Researcher: The site poses a mixed chemical problem: aromatic and aliphatic side chains lie on exposed strands, among charged groups and beside an acidic loop, so a partner must cover greasy surface while accommodating charge. The target is a RusA family crossover junction endodeoxyribonuclease from Allisonella, possibly one domain of it, and the binder is a 93-residue minibinder.

The target sequence is: MEEVHFIIPGRPVGKGRPRFTKNGHCWTPDRTVAYEREIKLAYWEDYGRRKFSSDKALAVTIVLYYVRPKSMTKAKRLLAQRGILRPIVKPDVDNVVKAILDALNGVAFEDDRQIVQVECEKWYDITEENEGFAYVTIKGWDYNIEETDNG

The starting binder is: MLEEVDYSKLSDAQLRRREIELVYRYPPIVSEAMLEVGRSDEEIEEVFKEFDRIYKSPGRLEEKIKLLQKKAAELDEELSAELGEPVERYLRR

This is the structural model for those sequences.
């Protein structure tokens, strides 16, 4: 089984709602565009042009680390570091997952249809810097089906 | 995570996997084992601080990962002896 692991620096950002120009063209907000670039750069730094082949089924695991509020007590900080106290704030998990998967489409894998499982967790950042980040794991495997072994 | 590897042969991508495992996944996992044997919140907080300190120190990622692995192995051995079983049973998603 082939595995991919990488770290996306910076606060998680969700896929924003599409914007339209007066001519009807779809436009993505600047924050989302910048985050999608960060995701691609993080992947390329570790893997270059390497991609899962189109015959792989993919399981994606994402852990999002949100910035802790300044008001968090020391006791709550430890609960956050243990993953017991979790963020109930924007951006929503599904919107961030969409931004990450959209950025990786054609980059880490050929097509989103390859993804058969997605797991995502929200955590507070466990580091002293408290700047926010995410990590992504992608695991691929073959189905071991004779008629599909050529791809 | 406790598997010993020859770090001189790891690709940058394999070092990234170890970084995630030792820096971001391991401290929460070991904290649960520490709680089971009755360690204090202060002792657990010190584990998070120590791993962060090693990670933030000057030097190459490979060298930091070797130090983190050594520290993790020491904790695992100590806690496994106190638990009477491997720390690995406290692995969580």
């Amino acid at each position: 089984m082939e595995e991919v692991h990488f770290i996306i620096p910076g606060r998680p950002v969700g896929k924003g709602r599409p914007r339209f120009t007066k001519n009807g063209h779809c436009w993505t907000p600047d924050r989302t565009v910048a985050y999608e670039r960060e995701i691609k750069l993080a992947y390329w730094e570790d893997y270059g042009r390497r991609k899962f082949s189109s015959d792989k089924a993919l399981a994606v695991t994402i852990v999002l680390y949100y910035v802790r509020p300044k008001s968090m007590t020391k006791a709550k900080r430890l609960l956050a570091q243990r993953g017991i106290l979790r963020p109930i704030v924007k951006p929503d998990v599904d919107n961030v997952v969409k931004a990450i998967l959209d950025a990786l489409n054609g980059v880490a894998f050929e097509d989103d249809r390859q993804i058969v499982q997605v797991e995502c967790e929200k955590w507070y950042d466990i580091t002293e810097e408290n700047e926010g980040f995410a990590y992504v794991t992608i695991k691929g495997w073959d189905y071991n089906i004779e008629e599909t072994d050529n791809g | 995570m406790l598997e010993e590897v020859d770090y001189s042969k790891l690709s940058d991508a394999q070092l990234r996997r170890r970084e995630i495992e030792l820096v971001y996944r391991y401290p929460p996992i070991v904290s649960e084992a520490m709680l089971e044997v009755g360690r204090s919140d202060e002792e657990i907080e010190e584990v998070f601080k120590e791993f962060d300190r090693i990670y933030k120190s000057p030097g190459r990622l490979e060298e930091k990962i070797k130090l983190l692995q050594k520290k993790a192995a020491e904790l695992d051995e100590e806690l496994s002896a106190e638990l009477g079983e491997p720390v690995e049973r406290y692995l969580r998603r």

How do they meet?

Modeller: The structures and binding outcomes here are all computed predictions, with nothing measured in the lab. Along the binder's first helix, Arg17 rests on target His5, Ile20 on Ile7, Tyr24 on Ile126 and Thr127, Arg25 on Tyr135, Pro28 on Trp123, and Leu35 on Arg82. Binder Phe48, in the second helix, meets target Gln81, and the binder's terminal Arg93 pairs with target Glu121.

Researcher: For the first round, sum up the binding consequence of A13L.

Modeller: A steep predicted decline. Binder Ala13, in the first helix, only grazes target Asp46, and with leucine the binder cannot be placed reliably. There may be too little room for a larger side chain. The starting sequence remains the working design.

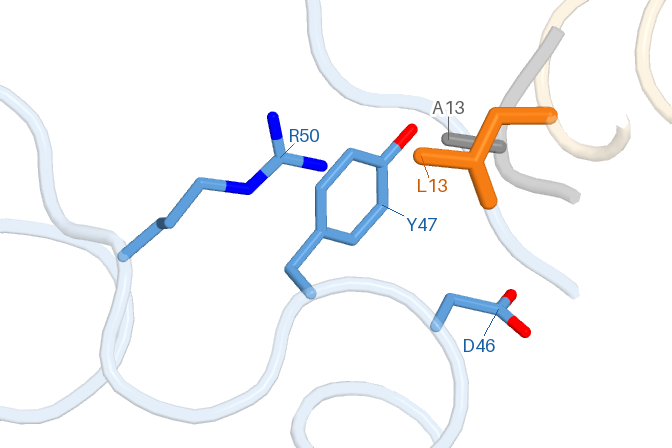
A13L is shown with the old side chain in gray, the new one in orange, and target Asp46, Tyr47 and Arg50 in blue. These views use one predicted model apiece and draw its polar contacts as dashes; some don't hold up in repeat predictions, and the text doesn't count them.

Researcher: What consequence does P28V have for binding?

Modeller: Predicted binding becomes much weaker. Binder Pro28 lies against target Trp123, whereas the valine variant finds no convincing pose. Proline rings sit well on aromatic faces and also bend helices, so either property could matter. Proline stays.

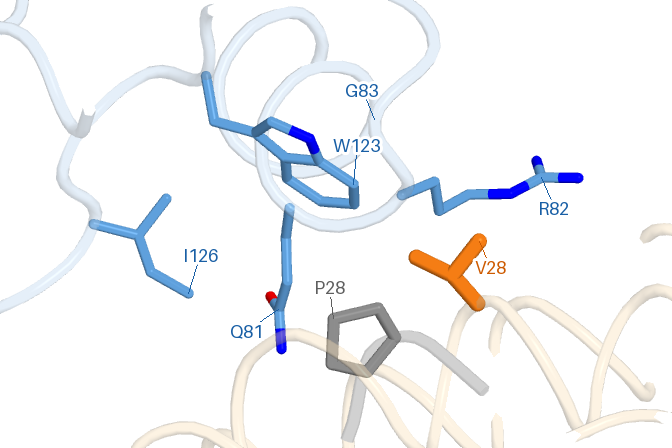
P28V is shown with target Gln81, Arg82, Trp123 and Ile126.

Researcher: So if I introduce R16I, does binding go down?

Modeller: Yes, it is predicted to drop sharply, and the docking becomes uncertain. Binder Arg16, in the first helix, has no consistent target partner in this design, so the contacts do not explain the loss. Arginine is retained.

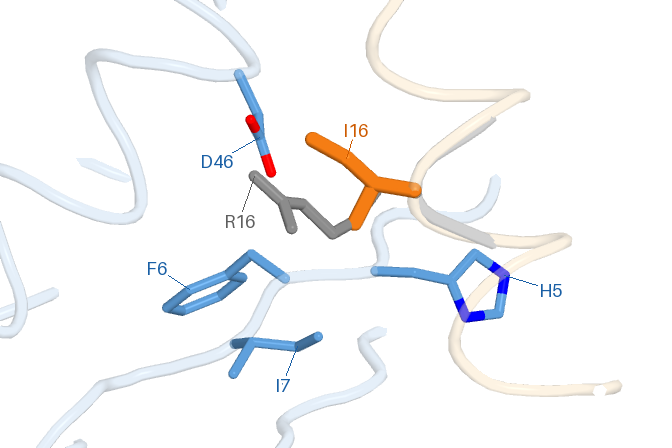
R16I is laid onto the earlier design's pose, beside target His5, Phe6, Ile7 and Asp46.

Researcher: Does the R25Y variant lose affinity for the target?

Modeller: Yes, much of the predicted affinity is lost. Binder Arg25 leans on target Tyr135, and tyrosine leaves no dependable arrangement. A rigid, neutral ring probably cannot replace arginine's flexible reach and positive charge, so the change is dropped.

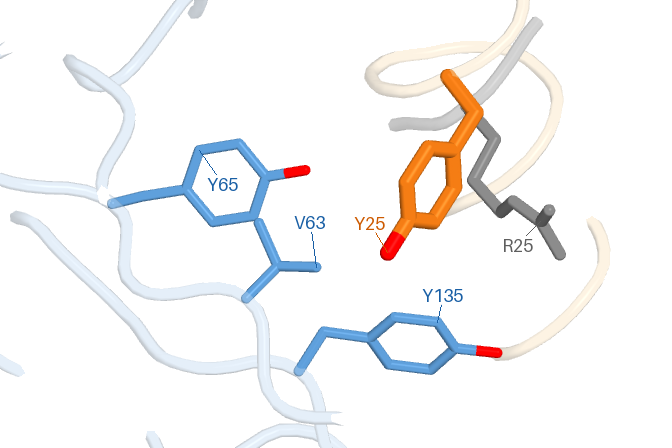
R25Y is shown with target Val63, Tyr65 and Tyr135.

Researcher: Does E45A enhance binding?

Modeller: Yes, it enhances predicted binding. Binder Glu45, in the second helix, brushes target Lys74 and Leu78, and alanine keeps only the light touch on Leu78. The gains appear elsewhere: binder Tyr24 now lies against target Tyr65 and hydrogen bonds to Asp125 and Thr127. Removing a carboxylate beside a leucine may let the helices settle better. E45A joins the working design.

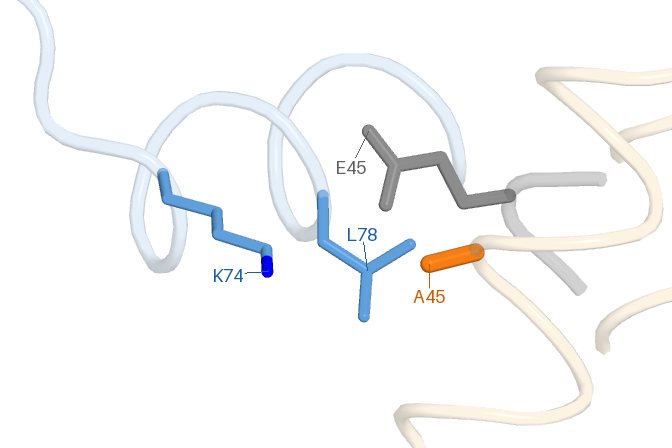
E45A is shown with target Lys74 and Leu78.

Researcher: How would you describe the impact of V23G on binding?

Modeller: Positive, according to the prediction. Binder Val23, in the first helix, skims target Ile126 and Thr127, while glycine makes no lasting contact. The binder shifts, bringing its Ala13 onto target Glu3 and its Ile20 onto His5 and Phe6. In exchange, Ile20 leaves target Phe133, and binder Tyr24 gives up target Tyr65 and the Asp125 hydrogen bond. Glycine usually costs helix stability, but here the missing bulk may allow a better seat on the strand. The working design now carries E45A and V23G.

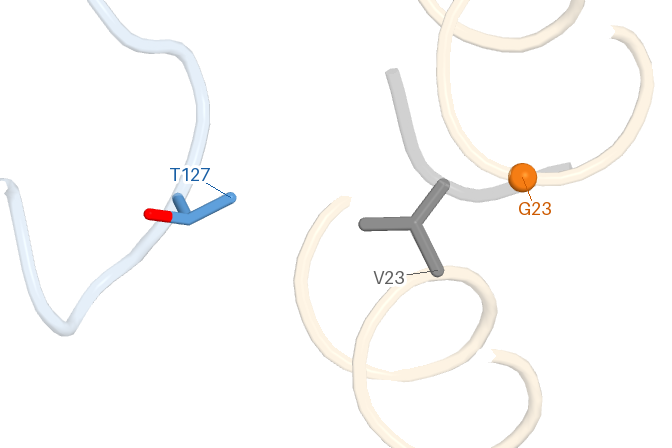
V23G is shown with target Thr127.

Researcher: Give me the binding consequence of R17M in brief.

Modeller: A large computed decline. Binder Arg17 touches target His5 and sits near the like charge of Lys139. Methionine removes that repulsion and spreads over His5, Phe6 and Ile7, but the pose moves. Binder Ala13 loses target Glu3, Ile20 loses His5, and Arg16 loses the salt bridge it makes to target Asp46 in the working design. The new greasy contact may draw the helix out of register, and Arg17 stays.

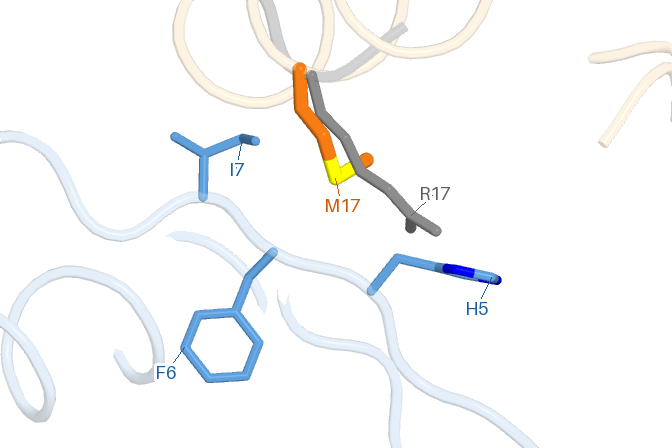
R17M is shown with target His5, Phe6 and Ile7, the old binder laid onto the new pose.

Researcher: What does Y24M do to binding?

Modeller: Modelled binding becomes weaker. Binder Tyr24 nestles against target Ile126, Thr127 and Phe133. Methionine reaches these and Tyr65 too, but with the binder in a different pose. A flat, rigid ring may locate this loop better than a flexible chain does. Tyrosine is kept.

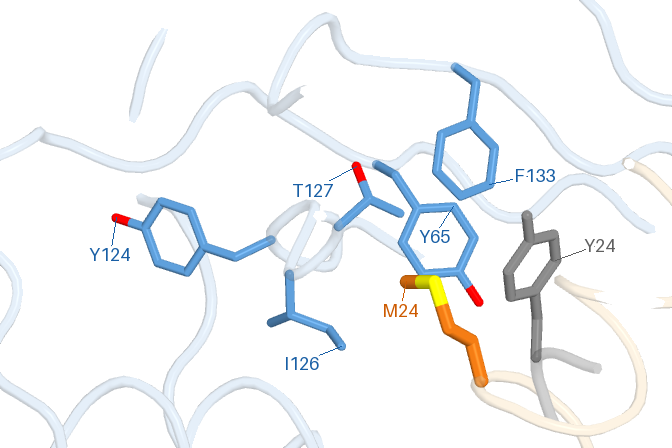
Y24M is shown with target Tyr65, Ile126, Thr127 and Phe133.

Researcher: If I introduce I20R this round, does binding go down?

Modeller: Yes, it falls a long way in the prediction. Binder Ile20 covers target His5, Phe6, Ile7 and Tyr135, and the arginine variant has no trustworthy placement. Burying a long, charged side chain on this largely nonpolar patch is probably costly. The working design stands.

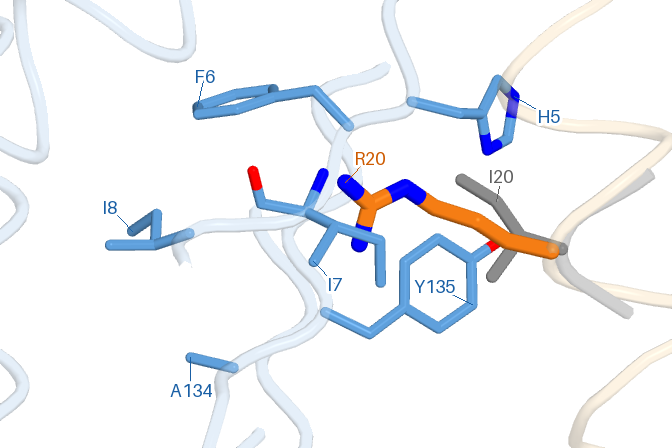
I20R is laid onto the earlier design's pose, with target His5, Phe6, Ile7 and Tyr135.

Researcher: Does the A13Y variant lose affinity?

Modeller: Yes, a large loss is expected. Binder Ala13 now tucks against target Glu3 and Tyr47. Tyrosine instead meets target Ile7, Glu45 and Asp46 and hydrogen bonds to the Ile7 backbone, in a different binding arrangement. The ring seems to find room only by displacing the binder, so alanine stays.

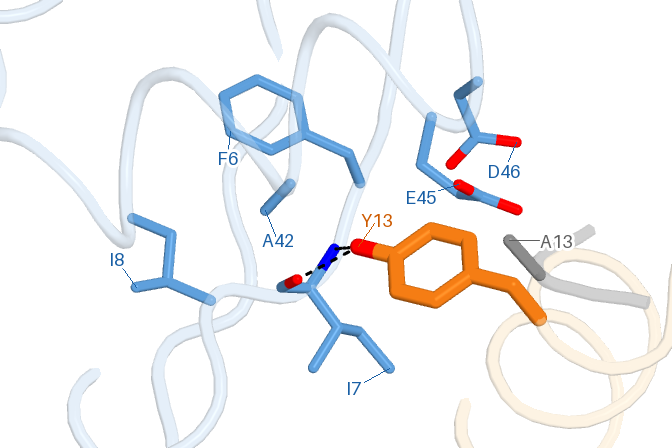
A13Y is shown with target Ile7, Glu45 and Asp46, the old binder laid onto the new pose.

Researcher: Does F48L enhance binding to the target?

Modeller: No, it greatly reduces predicted binding. Binder Phe48 spans target Gln81 and Ile126. Leucine contacts Gln81 and Arg82, with a backbone hydrogen bond to Gln81, but lets go of Ile126. The binder slides, and although its first helix finds new partners, its Ala13, Arg16 and Ile20 part from target Glu3, Asp46 and His5, respectively. The ring's reach may help align the whole interface. Phe48 remains.

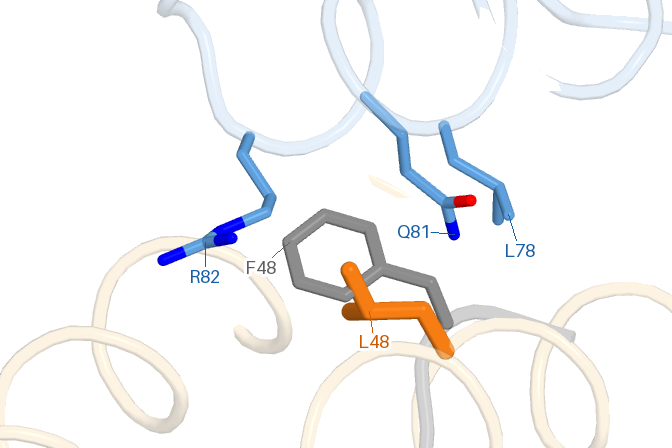
F48L is shown with target Leu78, Gln81 and Arg82, the old binder laid onto the new pose.

Researcher: How would you describe the impact of R16F?

Modeller: Strongly negative, as modelled. Binder Arg16 forms a salt bridge with target Asp46, which phenylalanine cannot do, and no clear pose emerges. That bridge may be only part of the reason, since isoleucine also fares badly in a design lacking it. The change is set aside.

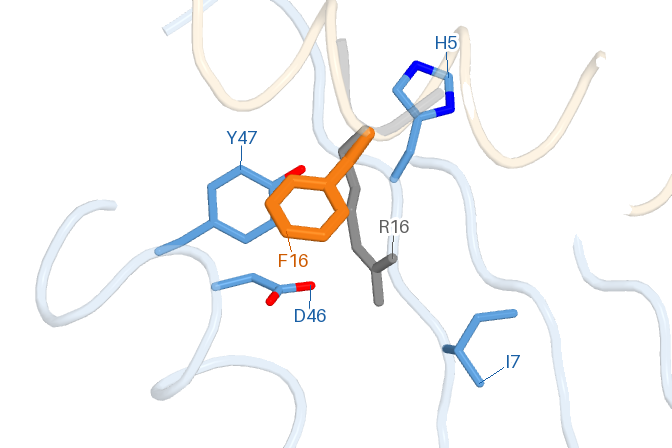
R16F is laid onto the earlier design's pose, near target His5, Ile7, Asp46 and Tyr47.

Researcher: In a phrase, what is the binding consequence of F48K?

Modeller: A severe predicted decline. Lysine replaces the binder ring lying on target Gln81 and Ile126, and the complex becomes poorly defined. A positive charge near target Arg82 may hurt, but neutral leucine also does badly, which points to the loss of aromatic shape. Phenylalanine is kept.

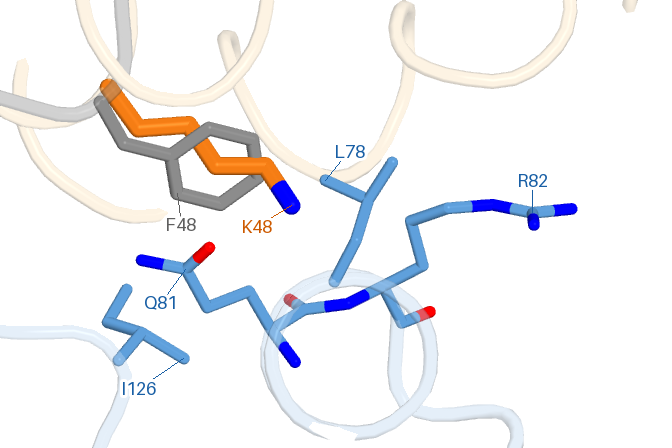
F48K is laid onto the earlier design's pose, with target Leu78, Gln81, Arg82 and Ile126.

Researcher: What consequence does I20L have?

Modeller: Computed binding becomes far weaker. Binder Ile20's fit against target His5, Phe6, Ile7 and Tyr135 gives way to an uncertain docking. Leucine matches isoleucine in size and greasiness but branches farther from the backbone, so this patch appears to select for shape as well. Isoleucine stays.

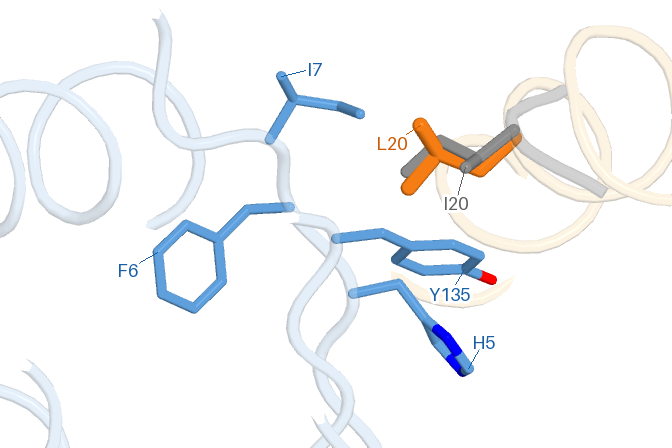
I20L is shown with target His5, Phe6, Ile7 and Tyr135.

Researcher: And if I introduce Y24D, does binding go down?

Modeller: Yes, it is expected to drop heavily, with no settled pose. Aspartate is probably too short and polar to cover target Ile126, Thr127 and Phe133 as binder Tyr24 does, and it brings negative charge to an acidic loop. That fits the milder loss with nonpolar methionine. The working design keeps tyrosine.

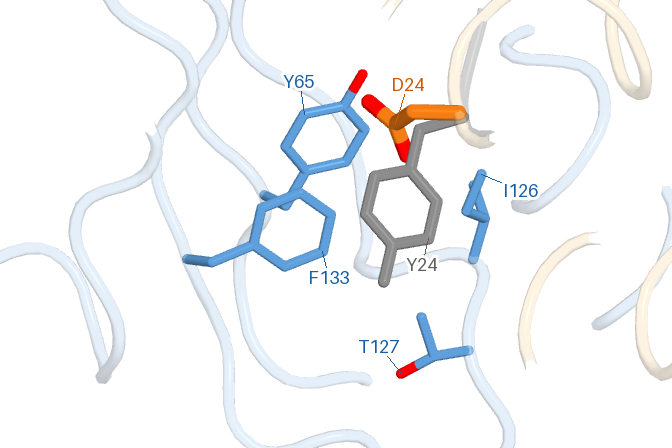
Y24D is laid onto the earlier design's pose, with target Tyr65, Ile126, Thr127 and Phe133.

Researcher: Does A13L lose affinity when made in the present working design?

Modeller: Yes, predicted affinity again falls steeply. Binder Ala13 fits against target Glu3 and Tyr47, while leucine leaves the binder without a credible position. Together with the tyrosine result, this suggests a tight limit on size. Alanine is retained.

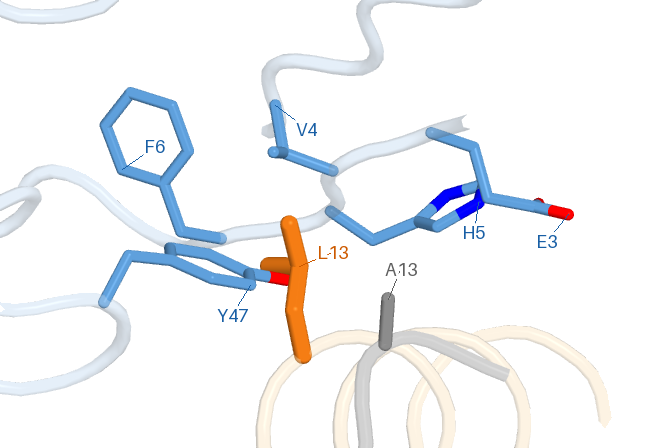
A13L is laid onto the earlier design's pose, beside target Glu3, His5 and Tyr47.

Researcher: Does the R25Q variant enhance binding?

Modeller: No, modelled binding is much reduced. Binder Arg25 now stretches across target Val63, Trp123 and Tyr135, hydrogen bonds to Tyr65 and forms a salt bridge with Glu121. Glutamine keeps only Tyr135, and binder Ala13 also loses target Glu3. Like tyrosine, glutamine presumably lacks the needed combination of reach and charge. Arg25 stays.

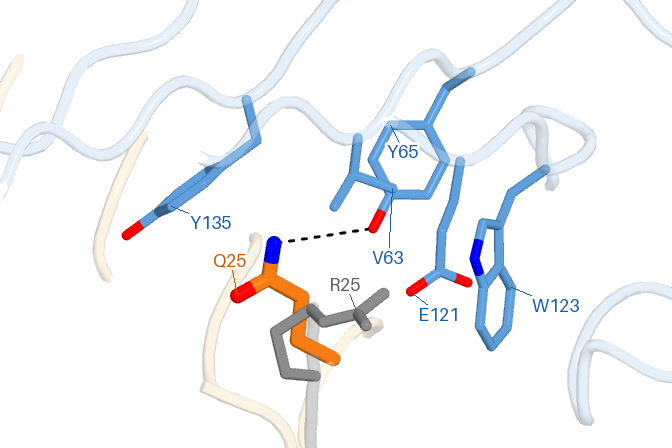
R25Q is shown with target Val63, Tyr65, Glu121, Trp123 and Tyr135.

Researcher: How would you describe the impact of D52N?

Modeller: Very negative, by the prediction. Binder Asp52, in the second helix, touches target Thr127 near the like charge of Glu129. Asparagine keeps Thr127 and hydrogen bonds to Glu129, and binder Tyr24 gains target Ile7. However, binder Glu21 loses its packing and hydrogen bond with target Tyr135, and binder Arg25 leaves target Val63. Those losses may outweigh the local gain, though the contacts do not show why they arise. The change is not kept.

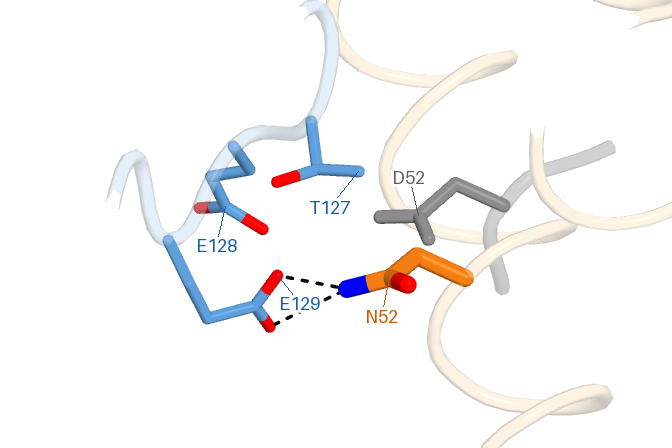
D52N is shown with target Thr127, Glu128 and Glu129.

Researcher: Which design comes out best overall?

Modeller: The one carrying E45A and V23G, which is predicted to bind far better than the start and has a confidently modelled interface.

Its sequence is: MLEEVDYSKLSDAQLRRREIELGYRYPPIVSEAMLEVGRSDEEIAEVFKEFDRIYKSPGRLEEKIKLLQKKAAELDEELSAELGEPVERYLRR

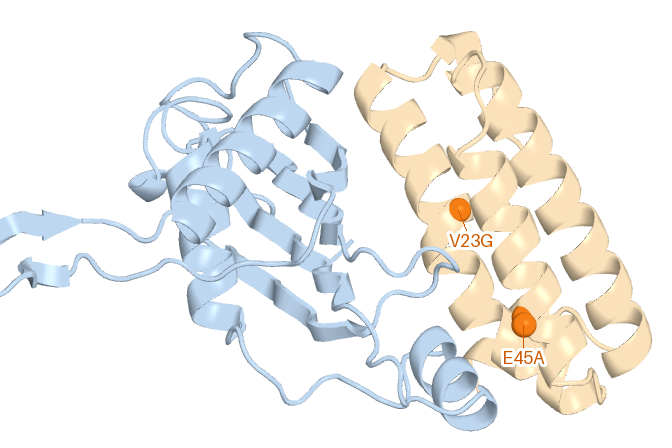
The whole final complex is shown with the target in pale blue, the binder in pale orange, and the changed positions, V23G and E45A, as orange spheres.

Researcher: What does this target want from a binder?

Modeller: The predictions favor a first helix with a small alanine at 13, a beta-branched isoleucine at 20 on the target's strands, an aromatic tyrosine at 24 against the Ile126 loop, and arginine at 25 reaching target Glu121. They also favor arginines at binder positions 16 and 17, by target Asp46 and His5, and proline at 28 on target Trp123. From the second helix, phenylalanine at 48 suits the span between target Gln81 and Ile126.

At binder positions 23 and 45, where the original side chains hardly meet the target, the predictions prefer trimming to glycine and alanine. They disfavor bulk at 13, arginine or even leucine at 20, removing the rings at 24 and 48, and the neutral replacements tried for the arginines. They also caution against relieving like charges at 17 or 52 on local appearance alone, because a new contact there can come with the loss of others across the interface.